The target is a HEPN domain protein from Methanoculleus.

Target sequence: MDANMREAGRWLRQGERDLVSARNSCRSGDFEWACFQAQQSAEKTLKALLYARGYRRILTHSVYELIREIGEYEPSFLALKSEAKALDAAYITTRYPDSIVGNLTPSEYYDREDAEECIEHADSICSAAREALAG

Starting nanobody, numbered sequentially along the chain: QVQLQESGGGLVQAGGSLRLSCAASGSITDFDIMGWYRQAPGKQRELVAHSLQGSMRIYADSVKGRFTISRDNAKNTVYLQMNSLKPEDTAVYYCNAMLLGRDLEPYHYWGQGTQVTVSS

This is the structural model for those sequences.
């Protein structure tokens, strides 16, 4: 097992753990945390693919930018652009509470349906990444 | 730069409907978050609705079930369908675009606002 695949495995495992955390947060009613953790899951699992190909120092948090980069060599991932953009929006609203003008907090912004959608998006991305790494 | 132009405001009786439009021009894309905020006299500006990419739409609790946001990416236009209007919906309604920078840092653009007045 080469160093690239070892690093990819580490990132994939952490991304999958984040998805489990997102589901737990959703069950507990912590919907903003579920959305954030879903985004983190997707970010890490896509970084795993890039690490497998020898990338280093992947600094972006954008799931969409990661999807575009992977799509240069694996075009099937471009089908996930909508999921990626939705998760990027979730990152912004949970990381930057003042991105929502006024008194609303991130915890008041998201409901269960929103969290479930973010989790579905992250699950699709994780499944695609796992399959790509297995091949 | 992004420029936003609202239209469709006006005076309406309680229980009535209005449809607001916001045309966006400049360097906006279908990837940016667009939405509507409102500000009543003496109150701070509050979120009404955001249209995120795909099918995700976020609404303030006070308008859920009554207002519907929609977006026409070909025209760079966002709409707010307001049904079952109440006097407490009276406010200046502002179109908002929130651009997503490279590291997802948000930046807001605002329209000039359109007045909605709901009489009892």
């Amino acid at each position: 097992m080469d160093a690239n695949m070892r690093e990819a495995g580490r990132w994939l495992r952490q991304g999958e753990r984040d998805l489990v955390s997102a589901r737990n947060s959703c069950r507990s009613g912590d919907f903003e945390w579920a959305c954030f953790q879903a985004q983190q899951s997707a970010e890490k699992t896509l970084k795993a693919l890039l690490y497998a190909r020898g990338y280093r120092r992947i600094l972006t948090h954008s799931v969409y930018e990661l999807i575009r980069e992977i799509g240069e060599y694996e075009p099937s991932f471009l089908a996930l652009k909508s999921e990626a953009k939705a998760l990027d929006a979730a990152y912004i609203t949970t990381r930057y509470p003042d991105s929502i003008v006024g008194n609303l907090t991130p915890s008041e912004y998201y409901d269960r349906e929103d969290a479930e959608e973010c989790i579905e998006h992250a699950d699709s991305i994780c499944s695609a990444a796992r399959e790509a790494l297995a091949g | 730069q992004v420029q936003l132009q609202e239209s469709g405001g006006g005076l309406v009786q309680a229980g009535g409907s209005l449809r607001l439009s916001c045309a966006a021009s400049g360097s906006i894309t279908d990837f940016d978050i667009m939405g509507w905020y409102r500000q009543a006299p003496g109150k701070q500006r509050e979120l009404v609705a955001h249209s995120l990419q795909g099918s995700m739409r976020i609404y303030a609790d006070s308008v859920k079930g009554r207002f519907t946001i929609s977006r026409d990416n070909a025209k760079n236009t966002v709409y707010l369908q307001m049904n079952s209007l109440k006097p407490e919906d009276t406010a200046v309604y502002y179109c908002n675009a929130m651009l997503l920078g490279r590291d997802l840092e948000p930046y807001h653009y605002w329209g000039q606002g359109t007045q909605v007045t709901v009489s009892s």

All structures and binding changes described here are computed predictions, not laboratory measurements.

We begin with L52F, in the binder's CDR2, which seems to enhance predicted affinity. The starting design cannot be placed reliably on the target, so we have no leucine contacts to compare. With phenylalanine, a defined complex appears, in which F52 rests against target A89 and Y109. A broad aromatic ring plausibly fills the space between a small alanine and a tyrosine better than leucine does. We carry L52F forward.

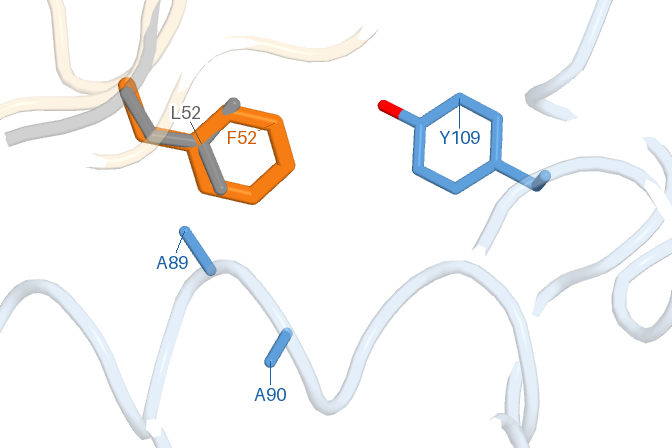
L52F beside target A89, A90 and Y109, with the old side chain in gray, the new one in orange and target residues in blue. Each close-up shows one of several predicted models, with close polar atoms joined by dashes; the discussion ignores those that don't recur across predictions.

For the I33W variant, in CDR1, we'd expect binding to be weaker than the running best's. Binder I33 touches target A89, and tryptophan extends that reach to target T93 and I100. Contacts shift elsewhere too. Binder Y37 and H50 engage target I100, and binder F52 meets target K85, but Y37 loses its packing with target V101, while binder L47 and H50 lose their packing and hydrogen bond, respectively, with target Y109. The bulky ring may disturb more than it adds, so isoleucine stays.

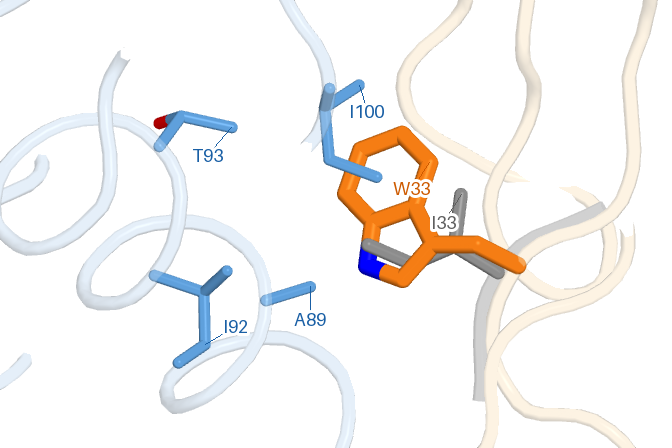
I33W with target A89, I92, T93 and I100.

Engineered into the running best, the CDR2 substitution M56V is predicted to loosen binding. Binder M56 lies against D114, E117 and C118 on a target helix, whereas the valine variant has no dependable placement. Methionine is long and flexible, and a short, branched side chain probably cannot cover the same stretch of helix. We keep M56.

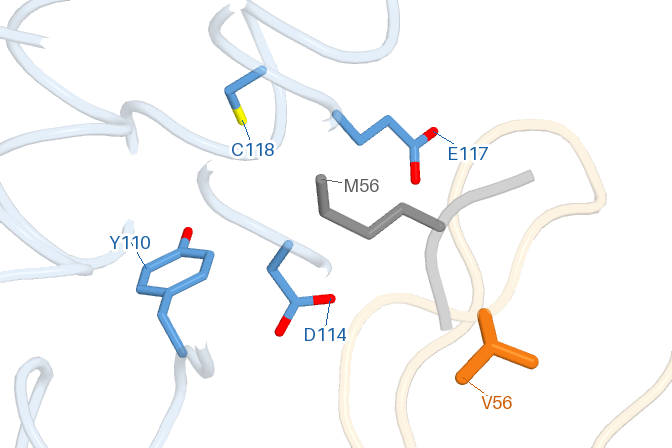
M56V laid onto the earlier design's pose, with target Y110, D114, E117 and C118.

Next door, S55M seems to diminish predicted affinity sharply. Binder S55 makes a hydrogen bond to target E117, and with methionine the binding geometry becomes uncertain. A small hydroxyl is a natural partner for a carboxylate. Methionine cannot donate that bond and needs more room, and either difference could account for the loss. Serine stays.

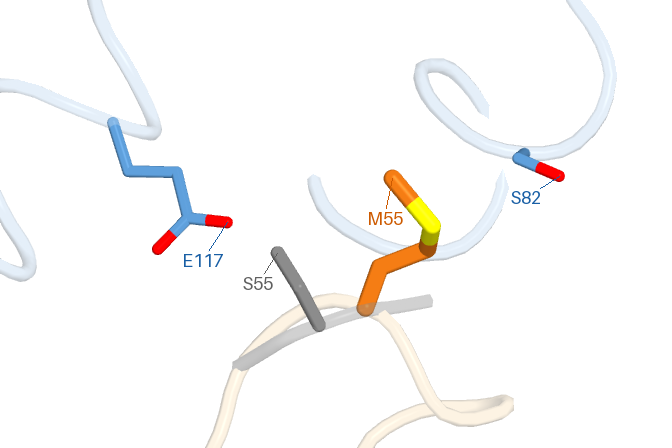
S55M with target S82 and E117.

For the L100E variant, in CDR3, we'd expect binding to be much weaker than the running best's. Binder L100 sits against target D88, A89 and I92, while the glutamate variant yields no trustworthy complex. Notice that this patch combines nonpolar side chains with an acid. A glutamate here would likely pay for shedding its water and be repelled by D88 as well. We discard it.

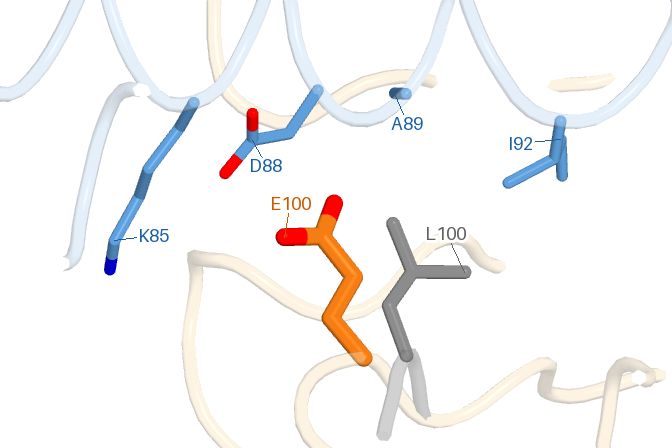
L100E laid onto the earlier design's pose, with target K85, D88, A89 and I92.

Introduced into CDR3, R102L loosens modelled binding to the target. Binder R102 only grazes target E65, and leucine finds no consistent partner. Opposite charges attract even without close packing, so the arginine may contribute more than its light contact suggests. We retain R102.

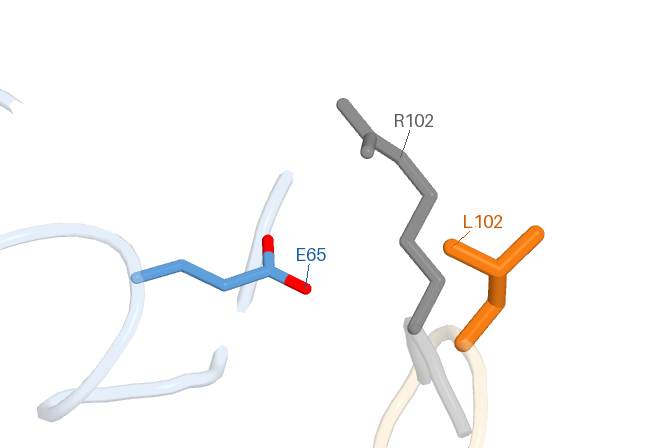
R102L with target E65.

I58W, in CDR2, seems to diminish predicted affinity greatly. Binder I58 nestles against target Y109, Y110 and D114, but the tryptophan variant cannot be positioned with confidence. Tyrosine rings offer a good surface for an aliphatic side chain, and the likely difficulty is that a large, rigid indole does not fit the space beside them. I58 remains.

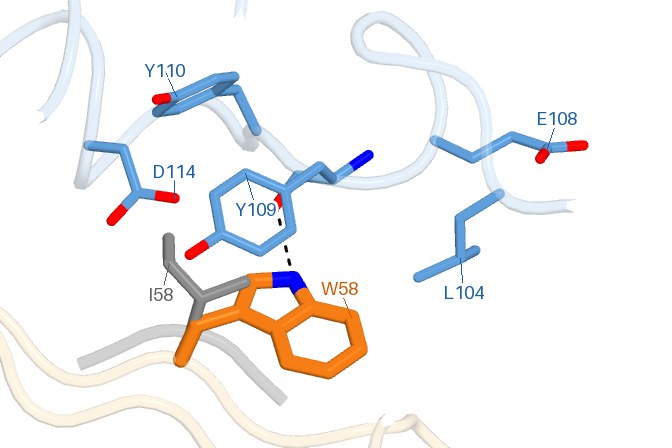
I58W with target L104, E108, Y109, Y110 and D114.

For the F52V variant, we'd expect weaker binding than the running best's. Binder F52 contacts target A89 and Y109, and with valine the complex is poorly defined, as it was with the original leucine. Both aliphatic residues fall short of phenylalanine, which suggests that this site favors the ring's size or flat shape. We keep F52.

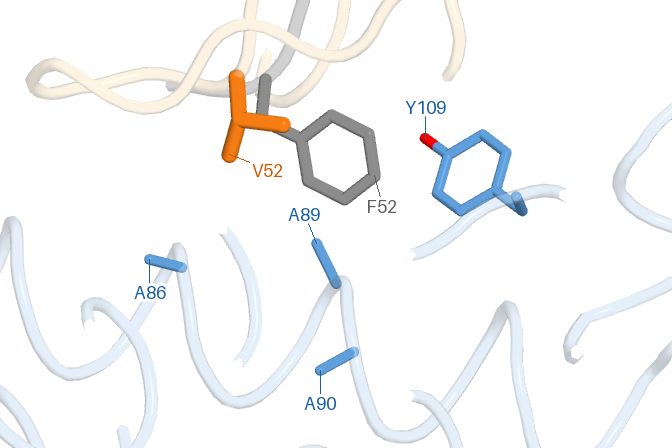
F52V with target A86, A89, A90 and Y109.

Engineered into the running best, I58S is predicted to loosen binding substantially. Serine has little nonpolar surface to replace isoleucine's contact with target Y109, Y110 and D114, and no reliable arrangement emerges. Read this step together with I58W: a much larger residue and a small polar one both fare badly, so the position appears to suit a medium-sized hydrophobic side chain. Isoleucine stays again.

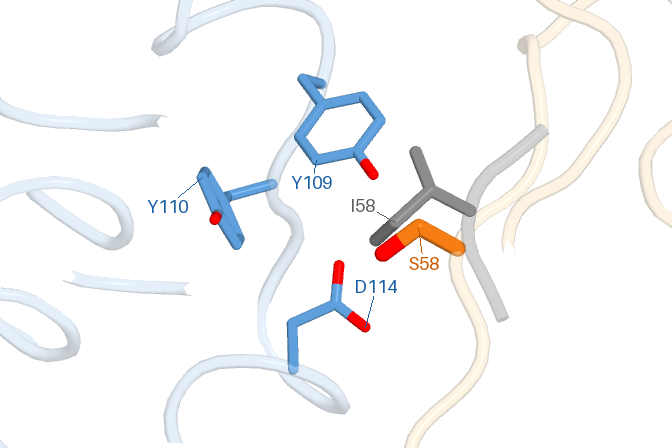
I58S with target Y109, Y110 and D114.

L100I seems to enhance predicted affinity. Binder L100 touches target D88, A89 and I92, while isoleucine at this step holds only A89 and I92. Elsewhere, binder D32 replaces binder Q53 in packing against target K85, and binder I33 leaves target A89. These contacts do not clearly explain the gain. Taken with L100E, the result suggests that the position should be nonpolar, with branching a matter of finer fit. L100I joins L52F in the running best.

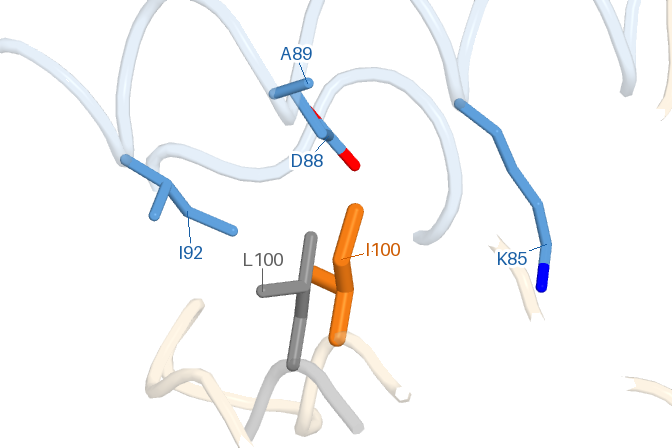
L100I with target K85, D88, A89 and I92.

For the L104S variant, in CDR3, we'd expect binding to be weaker than the running best's. Binder L104 spans target H61 and S62, in a loop, and the helical residues D88, Y91 and I92. Serine merely brushes target I92 and Y96. Binder Y37 gains a hydrogen bond to the backbone of target V101, and binder Q53 engages target K85 as binder D32 withdraws. These additions apparently cannot make up for the vacated leucine site, so we retain L104.

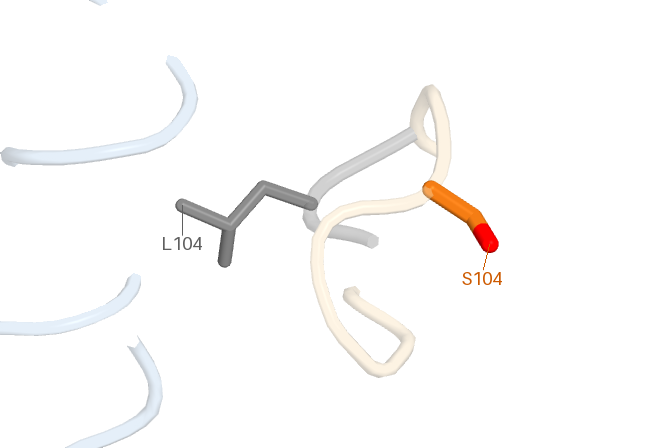
L104S, with the old binder laid onto the new pose.

Introduced into CDR2, Q53Y tightens modelled binding to the target. Binder Q53 makes only glancing contact with target K85, whereas tyrosine lies along target K81, S82 and K85 and hydrogen-bonds to K81. Tyrosine suits a lysine-rich helix, since its ring can cover the hydrocarbon stems while its hydroxyl meets a polar group. Salt bridges also form from binder D30 to target K81 and from binder R102 to target E65, although binder P106 leaves target Y96 and S99. The benefit may therefore be partly indirect. We carry Q53Y forward.

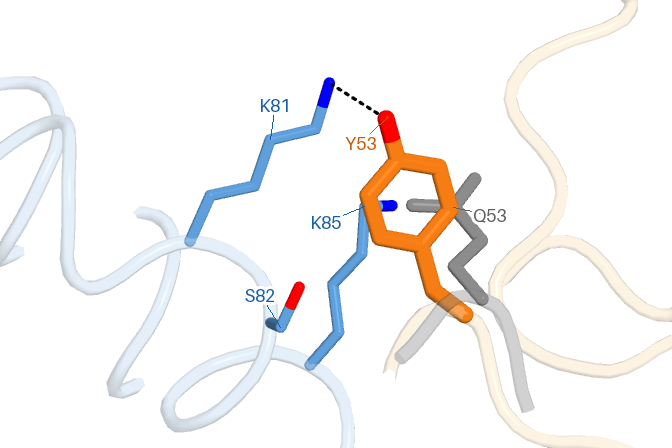
Q53Y with target K81, S82 and K85.

D30F, in CDR1, seems to diminish predicted affinity. Binder D30 forms a salt bridge with target K81, and its backbone hydrogen-bonds to target K85. Phenylalanine makes no lasting contact. Farther off, binder P106 regains target S99, and binder R102 loses its packing with target E65. Although an aromatic ring serves well beside these lysines at position 53, position 30 appears to rely on charge. D30 stays.

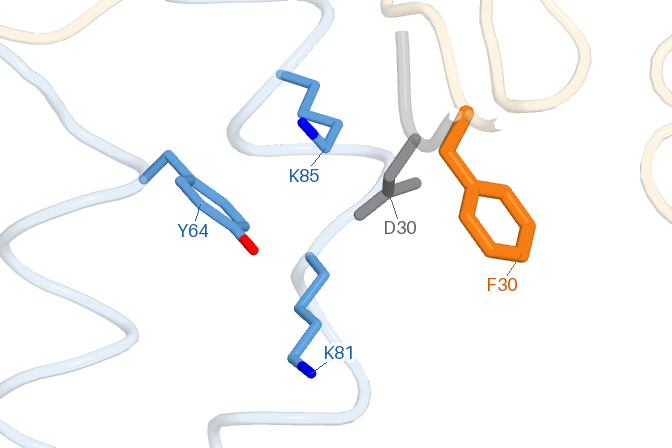
D30F with target Y64, K81 and K85.

For the H108E variant, in CDR3, we'd expect binding to be stronger than the running best's. Binder H108 hydrogen-bonds to the backbone of target S99, while glutamate only skims target S99 and V101, so the local contacts do not explain the result. Elsewhere, binder D30 gains a salt bridge with target K85. Binder R102 loses its salt bridge and packing with target E65, and binder D103 makes a backbone hydrogen bond to E65, bringing like charges close. Binder L104 also loses target I92. We add H108E to the running best without a clear mechanism.

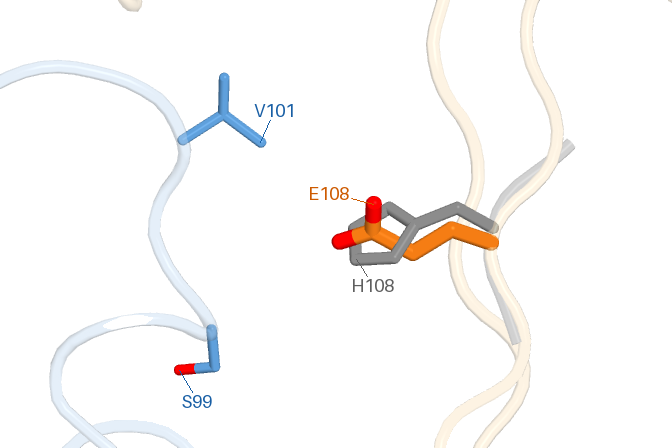
H108E with target S99 and V101.

Engineered into the running best, the CDR2 substitution G54I is predicted to loosen binding severely. Binder G54 scarcely meets target S82. Isoleucine does pack against that serine, but binder D30 loses its salt bridge with target K81, and both D30 and binder D32 lose their packing with target K85. Glycine may allow a close approach or a loop shape that a branched side chain prevents. We keep G54.

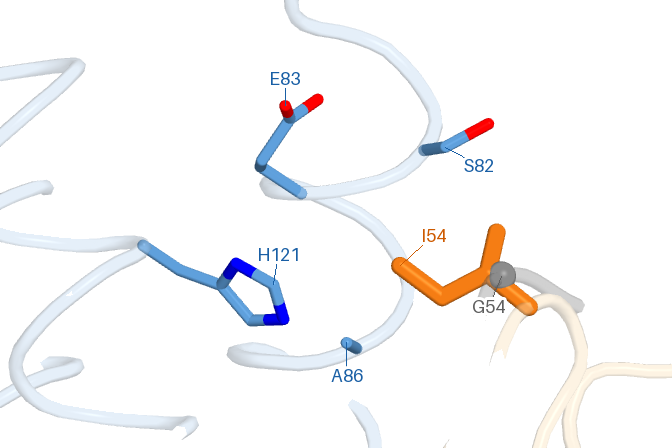
G54I with target S82, E83, A86 and H121.

M56S seems to diminish predicted affinity sharply. In the running best, binder M56 covers target Y110, D114, E117 and C118, and its backbone hydrogen-bonds to E117. With serine, the binder has no convincing position on the target. Valine and serine are both shorter than methionine, so both results point to a need for reach, and serine gives up nonpolar surface as well. Methionine stays.

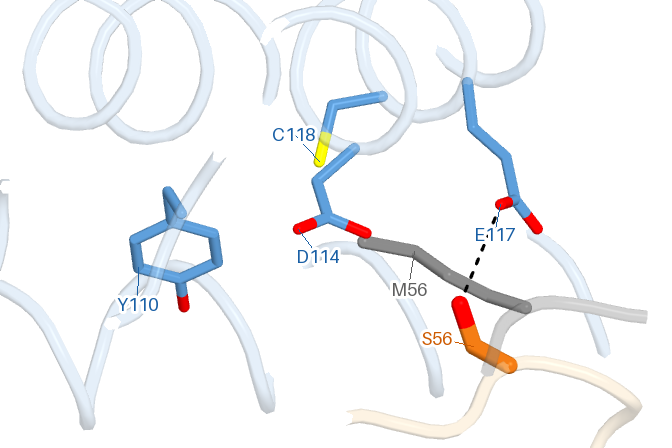
M56S with target Y110, D114, E117 and C118.

The best design overall is L52F/Q53Y/L100I/H108E. It has a confidently modelled interface and is predicted to bind far better than the starting nanobody.

Final sequence: QVQLQESGGGLVQAGGSLRLSCAASGSITDFDIMGWYRQAPGKQRELVAHSFYGSMRIYADSVKGRFTISRDNAKNTVYLQMNSLKPEDTAVYYCNAMLIGRDLEPYEYWGQGTQVTVSS

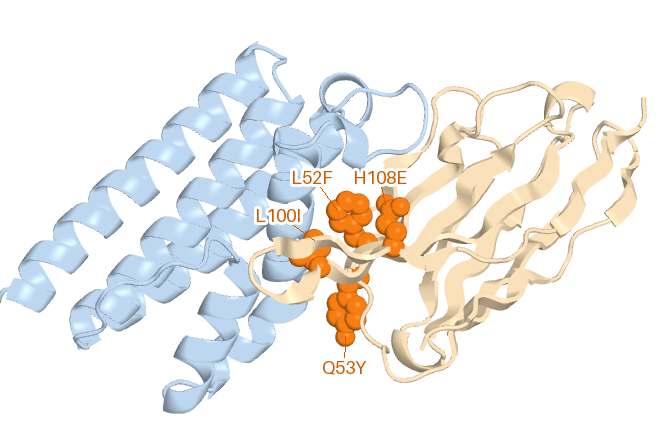
The whole final complex, with the target in pale blue, the binder in pale orange and the side chains that differ from the start as orange spheres.

What does this target want from a binder? The predictions favor a closely fitted CDR2. That means an aromatic F52, which ends up against target A86 and A89, and Y53 along target K81, S82 and K85. It also means glycine at 54, a small hydrogen-bond donor at 55 for target E117, a long flexible side chain at 56 across target D114, E117 and C118, and a medium-sized hydrophobic residue at 58 against target Y109 and Y110.

In CDR3, they favor aliphatic side chains, with isoleucine at 100 against target D88, A89 and I92, and leucine at 104 among target H61, S62, D88 and Y91. Arginine at 102 and glutamate at 108 are preferred to the alternatives tried, though neither has a firm contact in the final complex. In CDR1, acidic D30 pairs with target K81 and K85, and D32 with K85. Untested positions complete the modelled interface: binder Y37, R45 and W110 gather around target V101, binder L47 and H50 meet target Y109, and binder K64 pairs with target D111.

The predictions argue against adding bulk at binder positions 33, 54, 55 and 58, shortening the side chains at 52, 56, 58 and 104, placing an acid at 100, or trading the charges at 30 and 102 for hydrophobic residues. As I33W and G54I show, a side chain can gain contacts of its own while predicted binding weakens.